# A nanobody against CutA, substitution by substitution

Our starting design was a 124-residue nanobody, modelled against one face of the bacterial divalent-cation tolerance protein CutA.

Target: MTKAAPAEAAIVMTTAGSEADAESLASAMVESRLAACVQVMPIRSFYVWRGKPQRDAEWLLLIKTRGEHYVALETFIRAHHGYETPEIVMVPVSAGSPDYLAWLTARTELAARA

Starting nanobody: QVQLQESGGGLVQAGGSLKLSCTASGLTISTAPMGWFRQIARKKREFVASIFGSGGSTNYLDSVKGRFIISRDDAKNTLYLQMNSLKPEDTAVYYCAALKLVIRGGNSLFDEYWGQGTQVTVSS

Here is the predicted structure of the unmutated complex.
């Protein structure tokens, strides 16, 4: 009998306006075990906001985690971006290599270990 | 119960400095995401600085980088914001905020806690 049911692996995606901000968020999420890994990459974003076309240089964060951490991650990211509604989405992982998924689960275990 | 109590606000001339403090009770700040936010009159509350994790990872609003320094004293359970080279546009009510991690219904959640705010006024 497990102490907590295994949660499905997920990728949470969000953006930051600078590389330094992206790296700071990434470090915090990994240290807190809310993420197993956070990949950071530069991107160009094209969208319309309040009727005006936008073209932004941003940094994308790919947050490798479990679905059970999504709400905590969303709250953390929103608190960091208090002025605007940041892009925050979750994509479930439908398949992955068993050893990687086991590693991801172990790195994101919180209450079951306490 | 979690309480956050701010102090250190006031009136200061442009170019001056202030140090804000936030003392927490009911929460261990070394294990909680903590931050400072500000509300400029008639605008939405905006992020200023945060500190998180055992290594004390920090993040800053771009316009305050290099001027503001967030720090904490784990023994006193107190969060600080050192504000240097203050500008009139820094005038705002500054709020201390904390996130407390809880498990509810099988999900990880952060409960949000806020101080009552302290006014910082920077005269030109």
């Amino acid at each position: 009998m497990t102490k907590a049911a295994p949660a499905e692996a997920a990728i949470v995606m969000t953006t930051a306006g600078s590389e330094a901000d992206a790296e700071s968020l990434a470090s915090a999420m990994v240290e807190s075990r809310l993420a197993a890994c956070v990949q950071v990459m530069p991107i160009r974003s094209f969208y319309v906001w309040r009727g005006k076309p936008q073209r932004d240089a941003e940094w994308l964060l790919l947050i490798k985690t479990r679905g059970e951490h999504y709400v905590a991650l969303e709250t953390f990211i929103r608190a960091h971006h208090g002025y605007e509604t940041p892009e925050i989405v979750m994509v479930p992982v439908s398949a992955g290599s068993p050893d990687y998924l086991a590693w991801l689960t172990a790195r994101t275990e919180l209450a079951a270990r306490a | 119960q979690v309480q956050l109590q701010e102090s250190g606000g006031g009136l200061v001339q442009a170019g001056g400095s202030l140090k804000l403090s936030c003392t927490a009770s009911g929460l261990t700040i070394s294990t909680a995401p903590m931050g400072w936010f500000r509300q400029i009159a008639r605008k939405k509350r905006e992020f200023v600085a945060s500190i998180f994790g055992s290594g004390g990872s920090t993040n800053y609003l771009d316009s305050v980088k290099g001027r503001f320094i967030i720090s904490r004293d784990d023994a006193k359970n107190t969060l600080y914001l050192q504000m240097n080279s203050l500008k009139p546009e820094d005038t705002a009510v500054y709020y201390c905020a904390a996130l407390k991690l809880v498990i509810r219904g099988g999900n990880s959640l952060f409960d949000e806690y806020w101080g009552q705010g302290t006014q910082v006024t920077v005269s030109s």

Every structure and binding outcome here was computed, and none was checked by experiment. Numbering runs sequentially along each chain, without an antibody scheme.

The nanobody sat across a largely helical surface. In CDR1, P33 rested on target F76. In CDR2, F52 covered target A28, S32 and F76, while T58 and N59 hydrogen-bonded to target S24 and H80, respectively. In CDR3, F110 lay against target L34, A72, T75 and F76, and S108 hydrogen-bonded to target E68, H69 and A72.

We compared each mutant with the parent sequence, meaning the best design up to that point.

## 1. L99→Y

The L99→Y mutant was predicted to bind about as well as the parent sequence. In CDR3, leucine had touched target T75, and the longer tyrosine reached A79 too. Binder S50 also gained a hydrogen bond to target H80, but these additions brought no clear benefit, and leucine stayed.

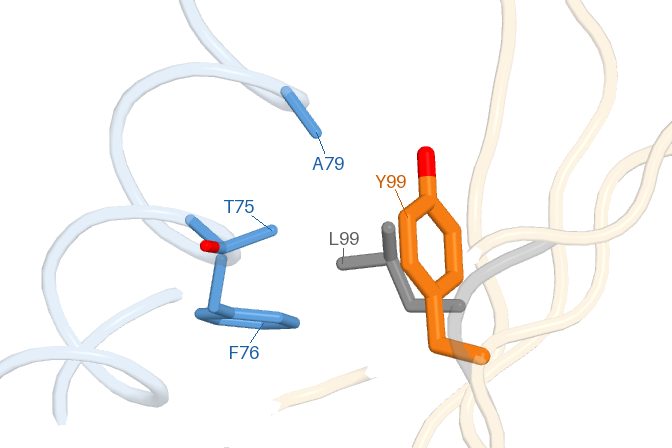
L99→Y beside target T75, F76 and A79, with the old side chain gray, the new one orange and target residues blue. In every panel, a dashed line is a polar contact in that particular model; a bond that most other predictions lack is treated as absent in the text.

## 2. F52→E/G55→N/S108→V

Set against the parent sequence, F52→E/G55→N/S108→V was inferior in predicted binding. No reliable pose emerged. Glutamate put a charge where an aromatic ring had packed, and valine removed a hydroxyl beside target H69. Either could have hurt, but we could not separate them from each other or from the substitution at 55.

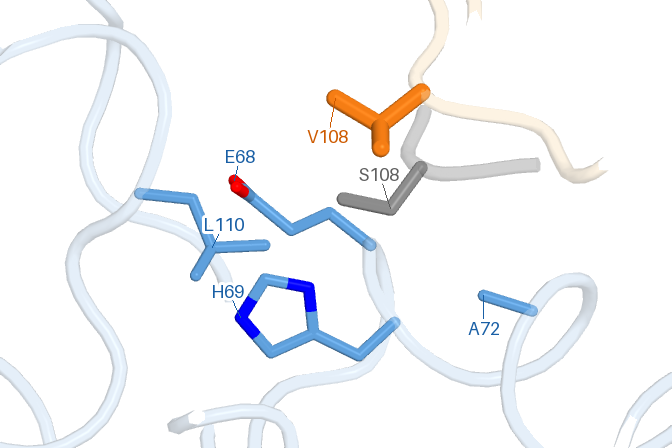
S108→V, laid onto the earlier design's pose, with target E68, H69, A72 and L110.

## 3. G53→K/S54→K/N107→V

For G53→K/S54→K/N107→V, the computed verdict on binding was neutral. The original CDR2 residues had only grazed target E31, and neither lysine found a lasting partner despite that nearby negative charge. In CDR3, valine picked up target V71, while binder F52 traded target F76 for E31. We kept the parent sequence.

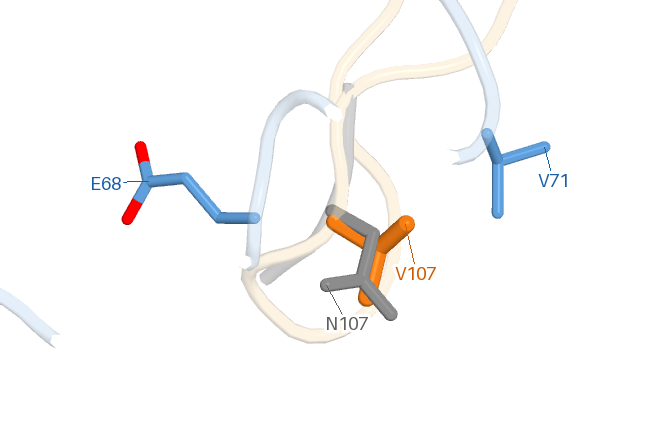
N107→V with target E68 and V71.

## 4. P33→L

With P33→L, the modelled interaction was essentially unaffected. Leucine kept proline's contact with target F76 and extended to H80. Binder L101 gained target L34, but binder L99 lost T75, so the changes may have cancelled. The substitution was not retained.

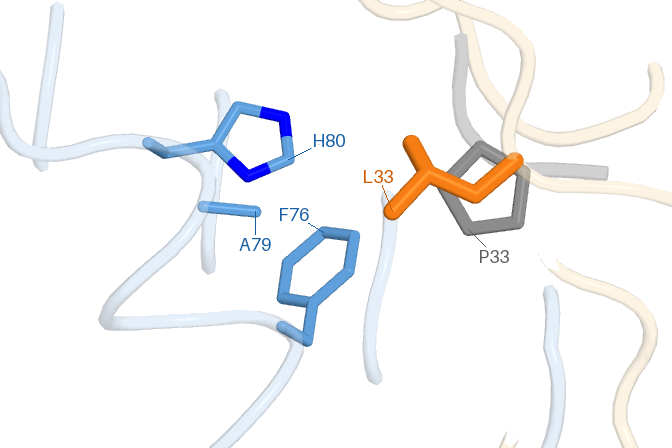
P33→L with target F76, A79 and H80.

## 5. L99→V

In silico, L99→V lowered affinity for the target. The model could no longer place the nanobody with confidence. Valine is shorter and branches close to the backbone, so it may have fallen short of target T75, which both leucine and tyrosine had reached.

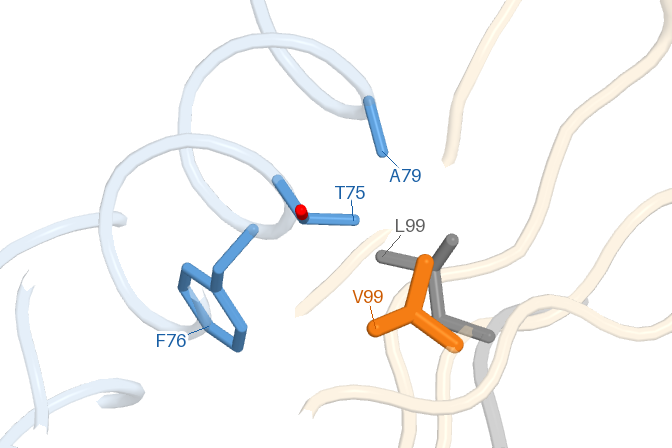
L99→V with target T75, F76 and A79.

## 6. P33→L/S57→N/N59→G

With P33→L/S57→N/N59→G included, the nanobody was predicted to outbind the parent sequence by a wide margin. L33 packed on target F76 and A79. In CDR2, N57 settled against target S24 and A28, which serine had only brushed, while G59 gave up asparagine's hydrogen bond to target H80. Binder S50 now bonded to that histidine, and framework F47 met target A79.

Perhaps removing the side chain at 59 let its neighbours move closer. P33→L alone had been neutral, which suggested a role for the CDR2 pair without singling out either member. All three substitutions went into the new parent sequence.

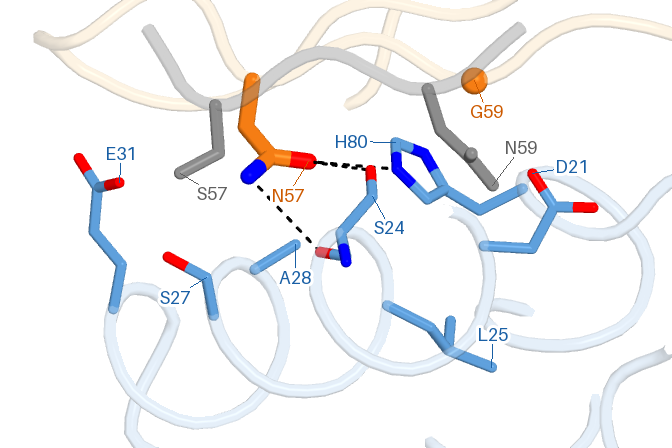
S57→N/N59→G with target D21, S24, L25, S27, A28, E31 and H80.

## 7. G55→S

The G55→S mutant was predicted to bind better, and became the parent sequence. Both residues only skimmed target E31, so the contacts did not explain the gain. Serine may have steadied CDR2, since it allows fewer backbone conformations than glycine.

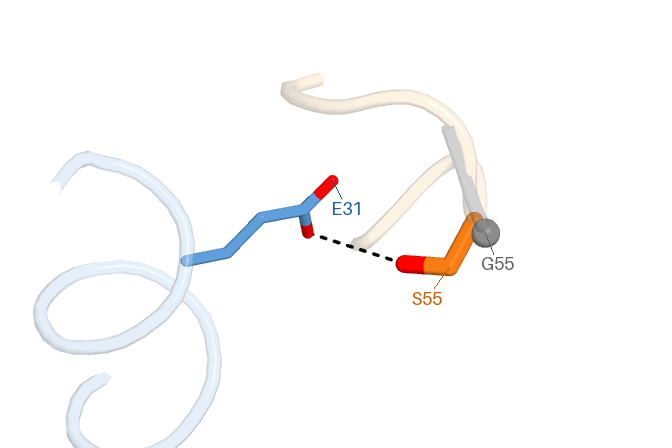
G55→S with target E31.

## 8. N57→P

Against the parent sequence, N57→P proved far inferior in modelled binding. By now, asparagine was hydrogen-bonding to target S24, S27 and H80 as well as packing on A28. Proline, which cannot donate a hydrogen bond, merely touched target E31, and contacts with target A79 and H81 were lost elsewhere. This polar patch seemed to need the amide.

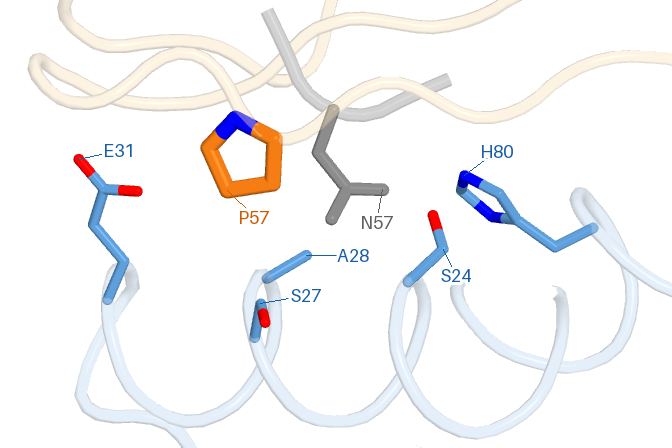
N57→P with target S24, S27, A28, E31 and H80.

## 9. F52→Q

For F52→Q, the predicted binding verdict was strongly unfavorable. Phenylalanine had spanned target A28, E31, S32 and F76, and with glutamine there was no trustworthy pose. A flexible, polar side chain was probably a poor substitute for that broad, nonpolar ring.

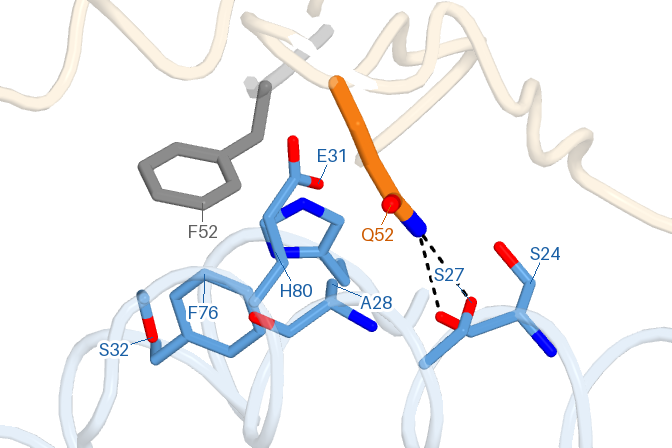
F52→Q with target S24, S27, A28, E31, S32, F76 and H80.

## 10. S54→D

Under S54→D, the computed interaction was disfavored. In this parent sequence, serine hydrogen-bonded to target E31 through both backbone and side chain. Aspartate kept the backbone bond but replaced the hydroxyl with a negative charge close to the glutamate. The lost bond and the repulsion plausibly both contributed.

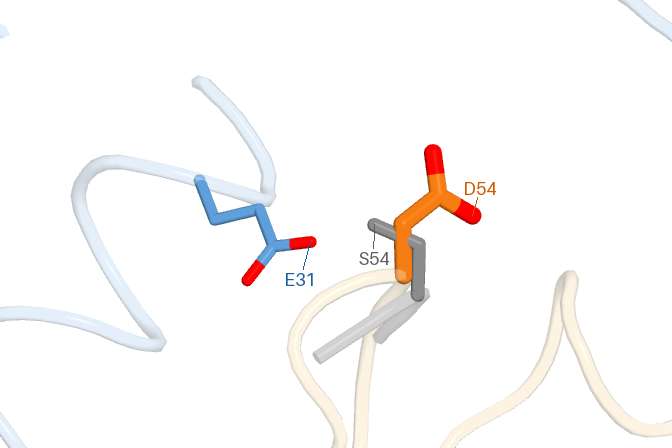
S54→D with target E31.

## 11. L99→Y

In silico, L99→Y raised affinity this time, and we carried it forward. Leucine now barely reached target T75 and A79, whereas tyrosine packed on both, although binder F37 and S50 lost contacts with A79. The same substitution had been neutral in the starting design. Presumably the intervening changes had left a gap that the ring could fill.

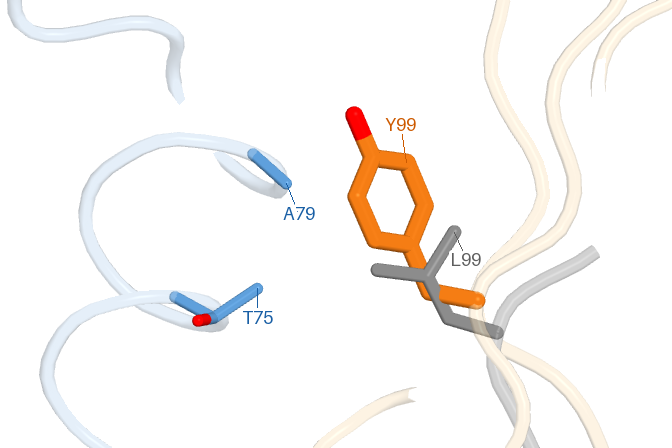
L99→Y with target T75 and A79.

## 12. G53→S

With G53→S present, the nanobody was expected to fall far short of the parent sequence. Glycine had scarcely touched target E31, yet the mutant had no dependable pose. The remodelled CDR2 may have needed glycine's backbone freedom. Lysine had been tolerated here in an earlier combination, so any such need depended on the surrounding sequence.

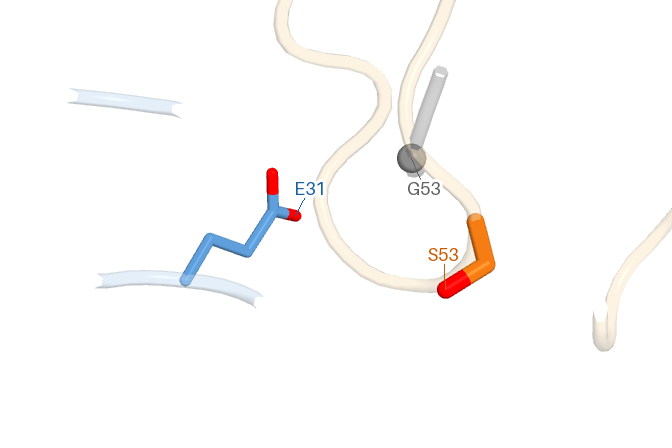
G53→S with target E31.

## 13. S54→P

The S54→P mutant was predicted to bind far worse. Proline has neither a hydroxyl nor a backbone NH, and serine's hydrogen bonds to target E31 vanished. Binder F52 also lost E31, and N57 lost its bond to the backbone of target S24, suggesting that the disturbance spread along the loop.

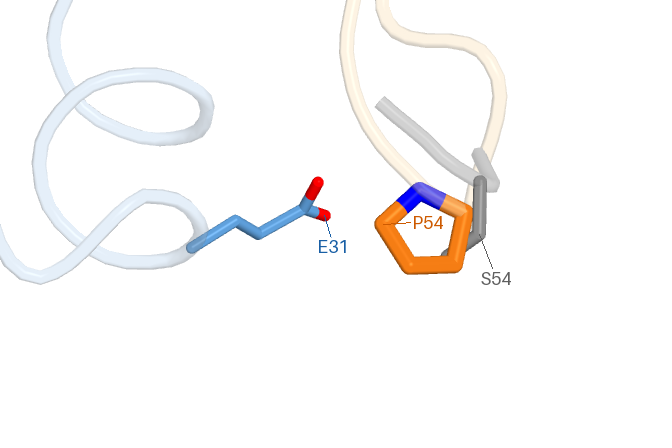
S54→P with target E31.

## 14. S54→D/N107→S/F110→V

Compared with the parent sequence, S54→D/N107→S/F110→V was far inferior in predicted binding. Valine retained target A72 and T75 but missed L34 and F76, which the ring had covered. D54 kept only the backbone bond to target E31, and S107 had no steady partner. Binder N57 also lost its bonds to target S24 and H80. Since S54→D had hurt alone, we could not assign the whole loss to valine.

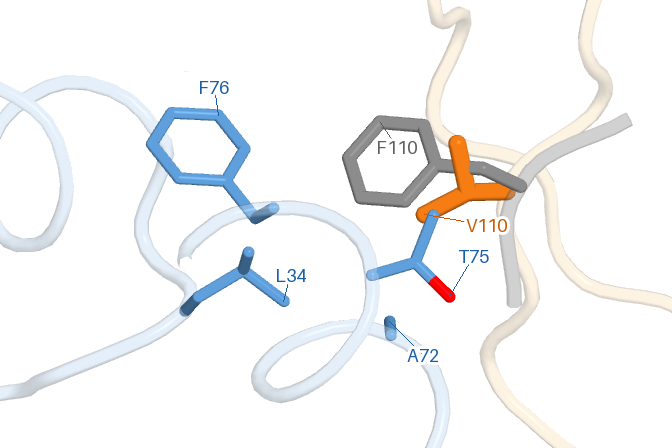
F110→V with target L34, A72, T75 and F76.

## 15. I103→L/G105→M/S108→F

For I103→L/G105→M/S108→F, the modelled binding verdict was unfavorable. In CDR3, L103 lost isoleucine's packing on target L110, and M105, like glycine, found no stable contact. F108 lay against target L110 and A112, abandoning serine's hydrogen bonds to E68, H69 and A72. That exchange of polar anchoring for bulk may have been costly, though it was not tested alone.

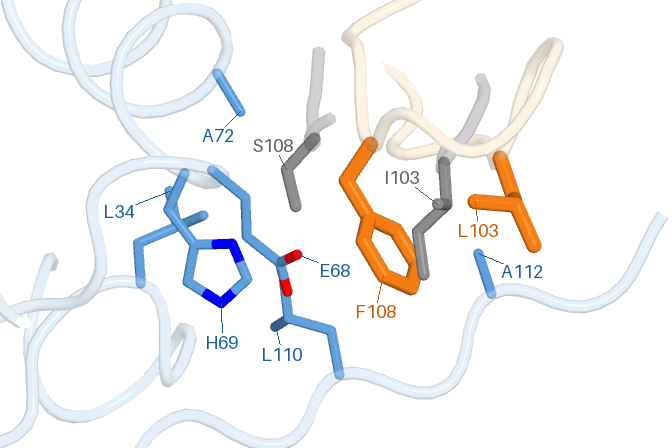
I103→L/S108→F with target L34, E68, H69, A72, L110 and A112.

## 16. L33→H/S54→H/G106→H

Under L33→H/S54→H/G106→H, the predicted interaction was strongly disfavored. No convincing pose remained. Histidines had replaced a leucine packed on target F76, A79 and H80, a serine bonded to target E31, and a glycine near target E68. Bulky, polar rings could have disrupted any of these sites.

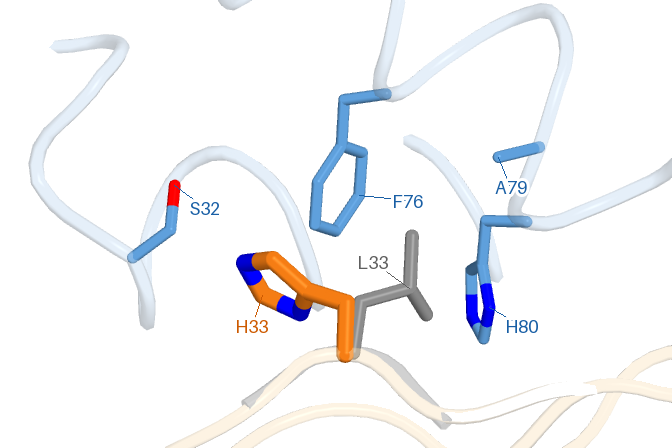
L33→H, laid onto the earlier design's pose, with target S32, F76, A79 and H80.

## 17. L33→M

In silico, L33→M sharply lowered affinity. Methionine still touched target F76 and H80 but lost A79, which binder F37 picked up. Meanwhile, binder N57 lost its hydrogen bonds to target S24 and H80. Both side chains are hydrophobic, so leucine's branched shape probably mattered, perhaps by keeping CDR2 correctly seated.

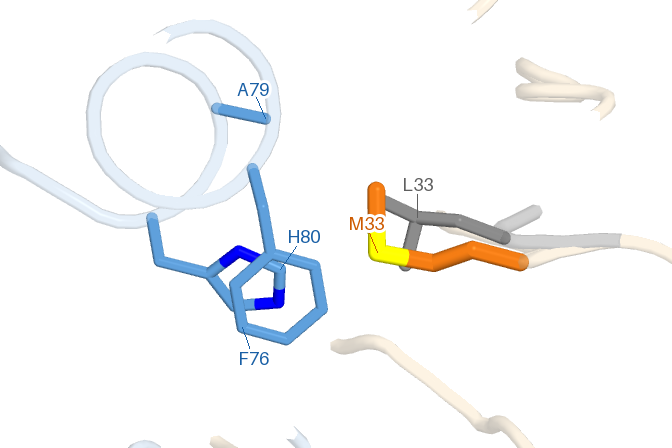
L33→M with target F76, A79 and H80.

## 18. F52→A

Carrying F52→A, the nanobody was predicted to underperform the parent sequence badly. A methyl group replaced the ring lying across target A28, E31, S32 and F76, and the pose became uncertain. Taken with the glutamine result, this suggested that the site needed a large nonpolar surface.

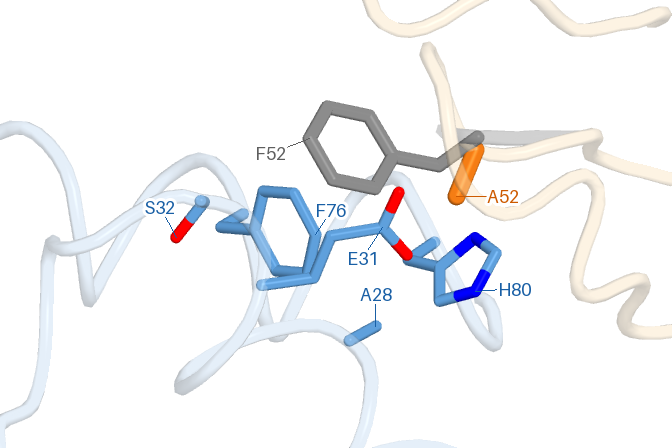
F52→A, laid onto the earlier design's pose, with target A28, E31, S32, F76 and H80.

## 19. Y99→F

The Y99→F mutant was predicted to bind worse. Without the hydroxyl, the ring kept target T75 but lost A79, and binder L33 lost target A79 and H80. Tyrosine had shown no hydrogen bond to the target, so its advantage may have come from extra reach or from positioning its neighbours.

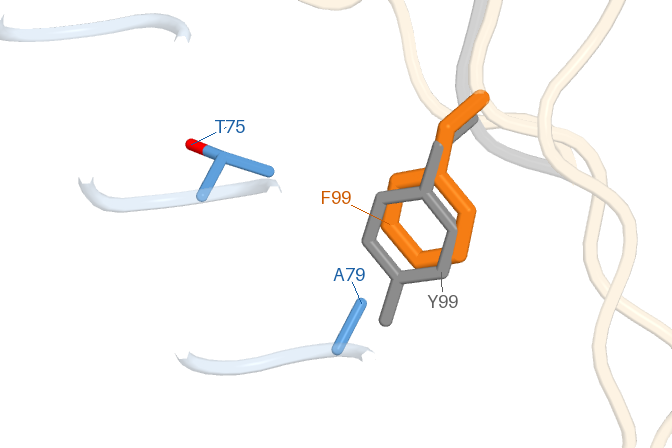
Y99→F with target T75 and A79.

## What this target wants from a binder

The best design came from mutant 11 and carried P33→L/G55→S/S57→N/N59→G/L99→Y. Its modelled interface was confident, and its predicted binding was far better than at the start.

Final nanobody: QVQLQESGGGLVQAGGSLKLSCTASGLTISTALMGWFRQIARKKREFVASIFGSSGNTGYLDSVKGRFIISRDDAKNTLYLQMNSLKPEDTAVYYCAAYKLVIRGGNSLFDEYWGQGTQVTVSS

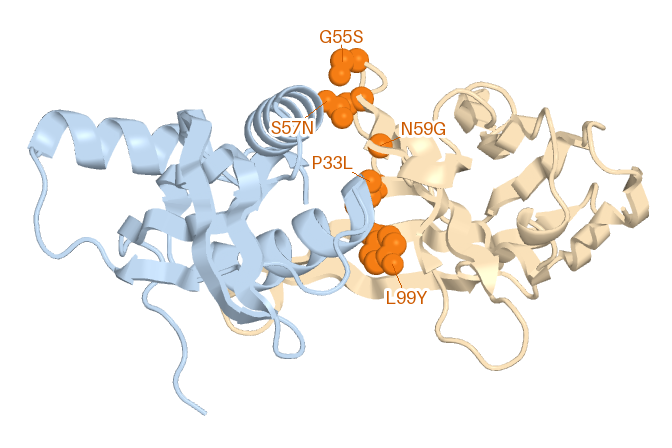
The whole final complex, with the target pale blue, the binder pale orange and side chains that differ from the start as orange spheres.

The predictions favored hydrophobic cover around target F76, supplied by branched L33 and aromatic F52 and F110, with Y99 reaching target T75 and A79. The evidence for binder F110 came only from a combined mutant.

Beside that patch, they favored neutral hydrogen-bonding side chains: binder N57 for target S24, S27 and H80, S50 for H80, and S54 and S55 for E31. Binder S108 bonded to the target's E68, H69 and A72, although its contribution was never isolated. Glycine suited position 53 in the remodelled loop, and arrived at 59 as part of the largest gain.

The predictions argued against shrinking binder F52 or making it polar, shortening the side chain at 99, placing negative charge at 54, and putting proline at 54 or 57. Even conservative substitutions, such as L33→M and Y99→F, lowered predicted binding once the neighbouring residues fitted together.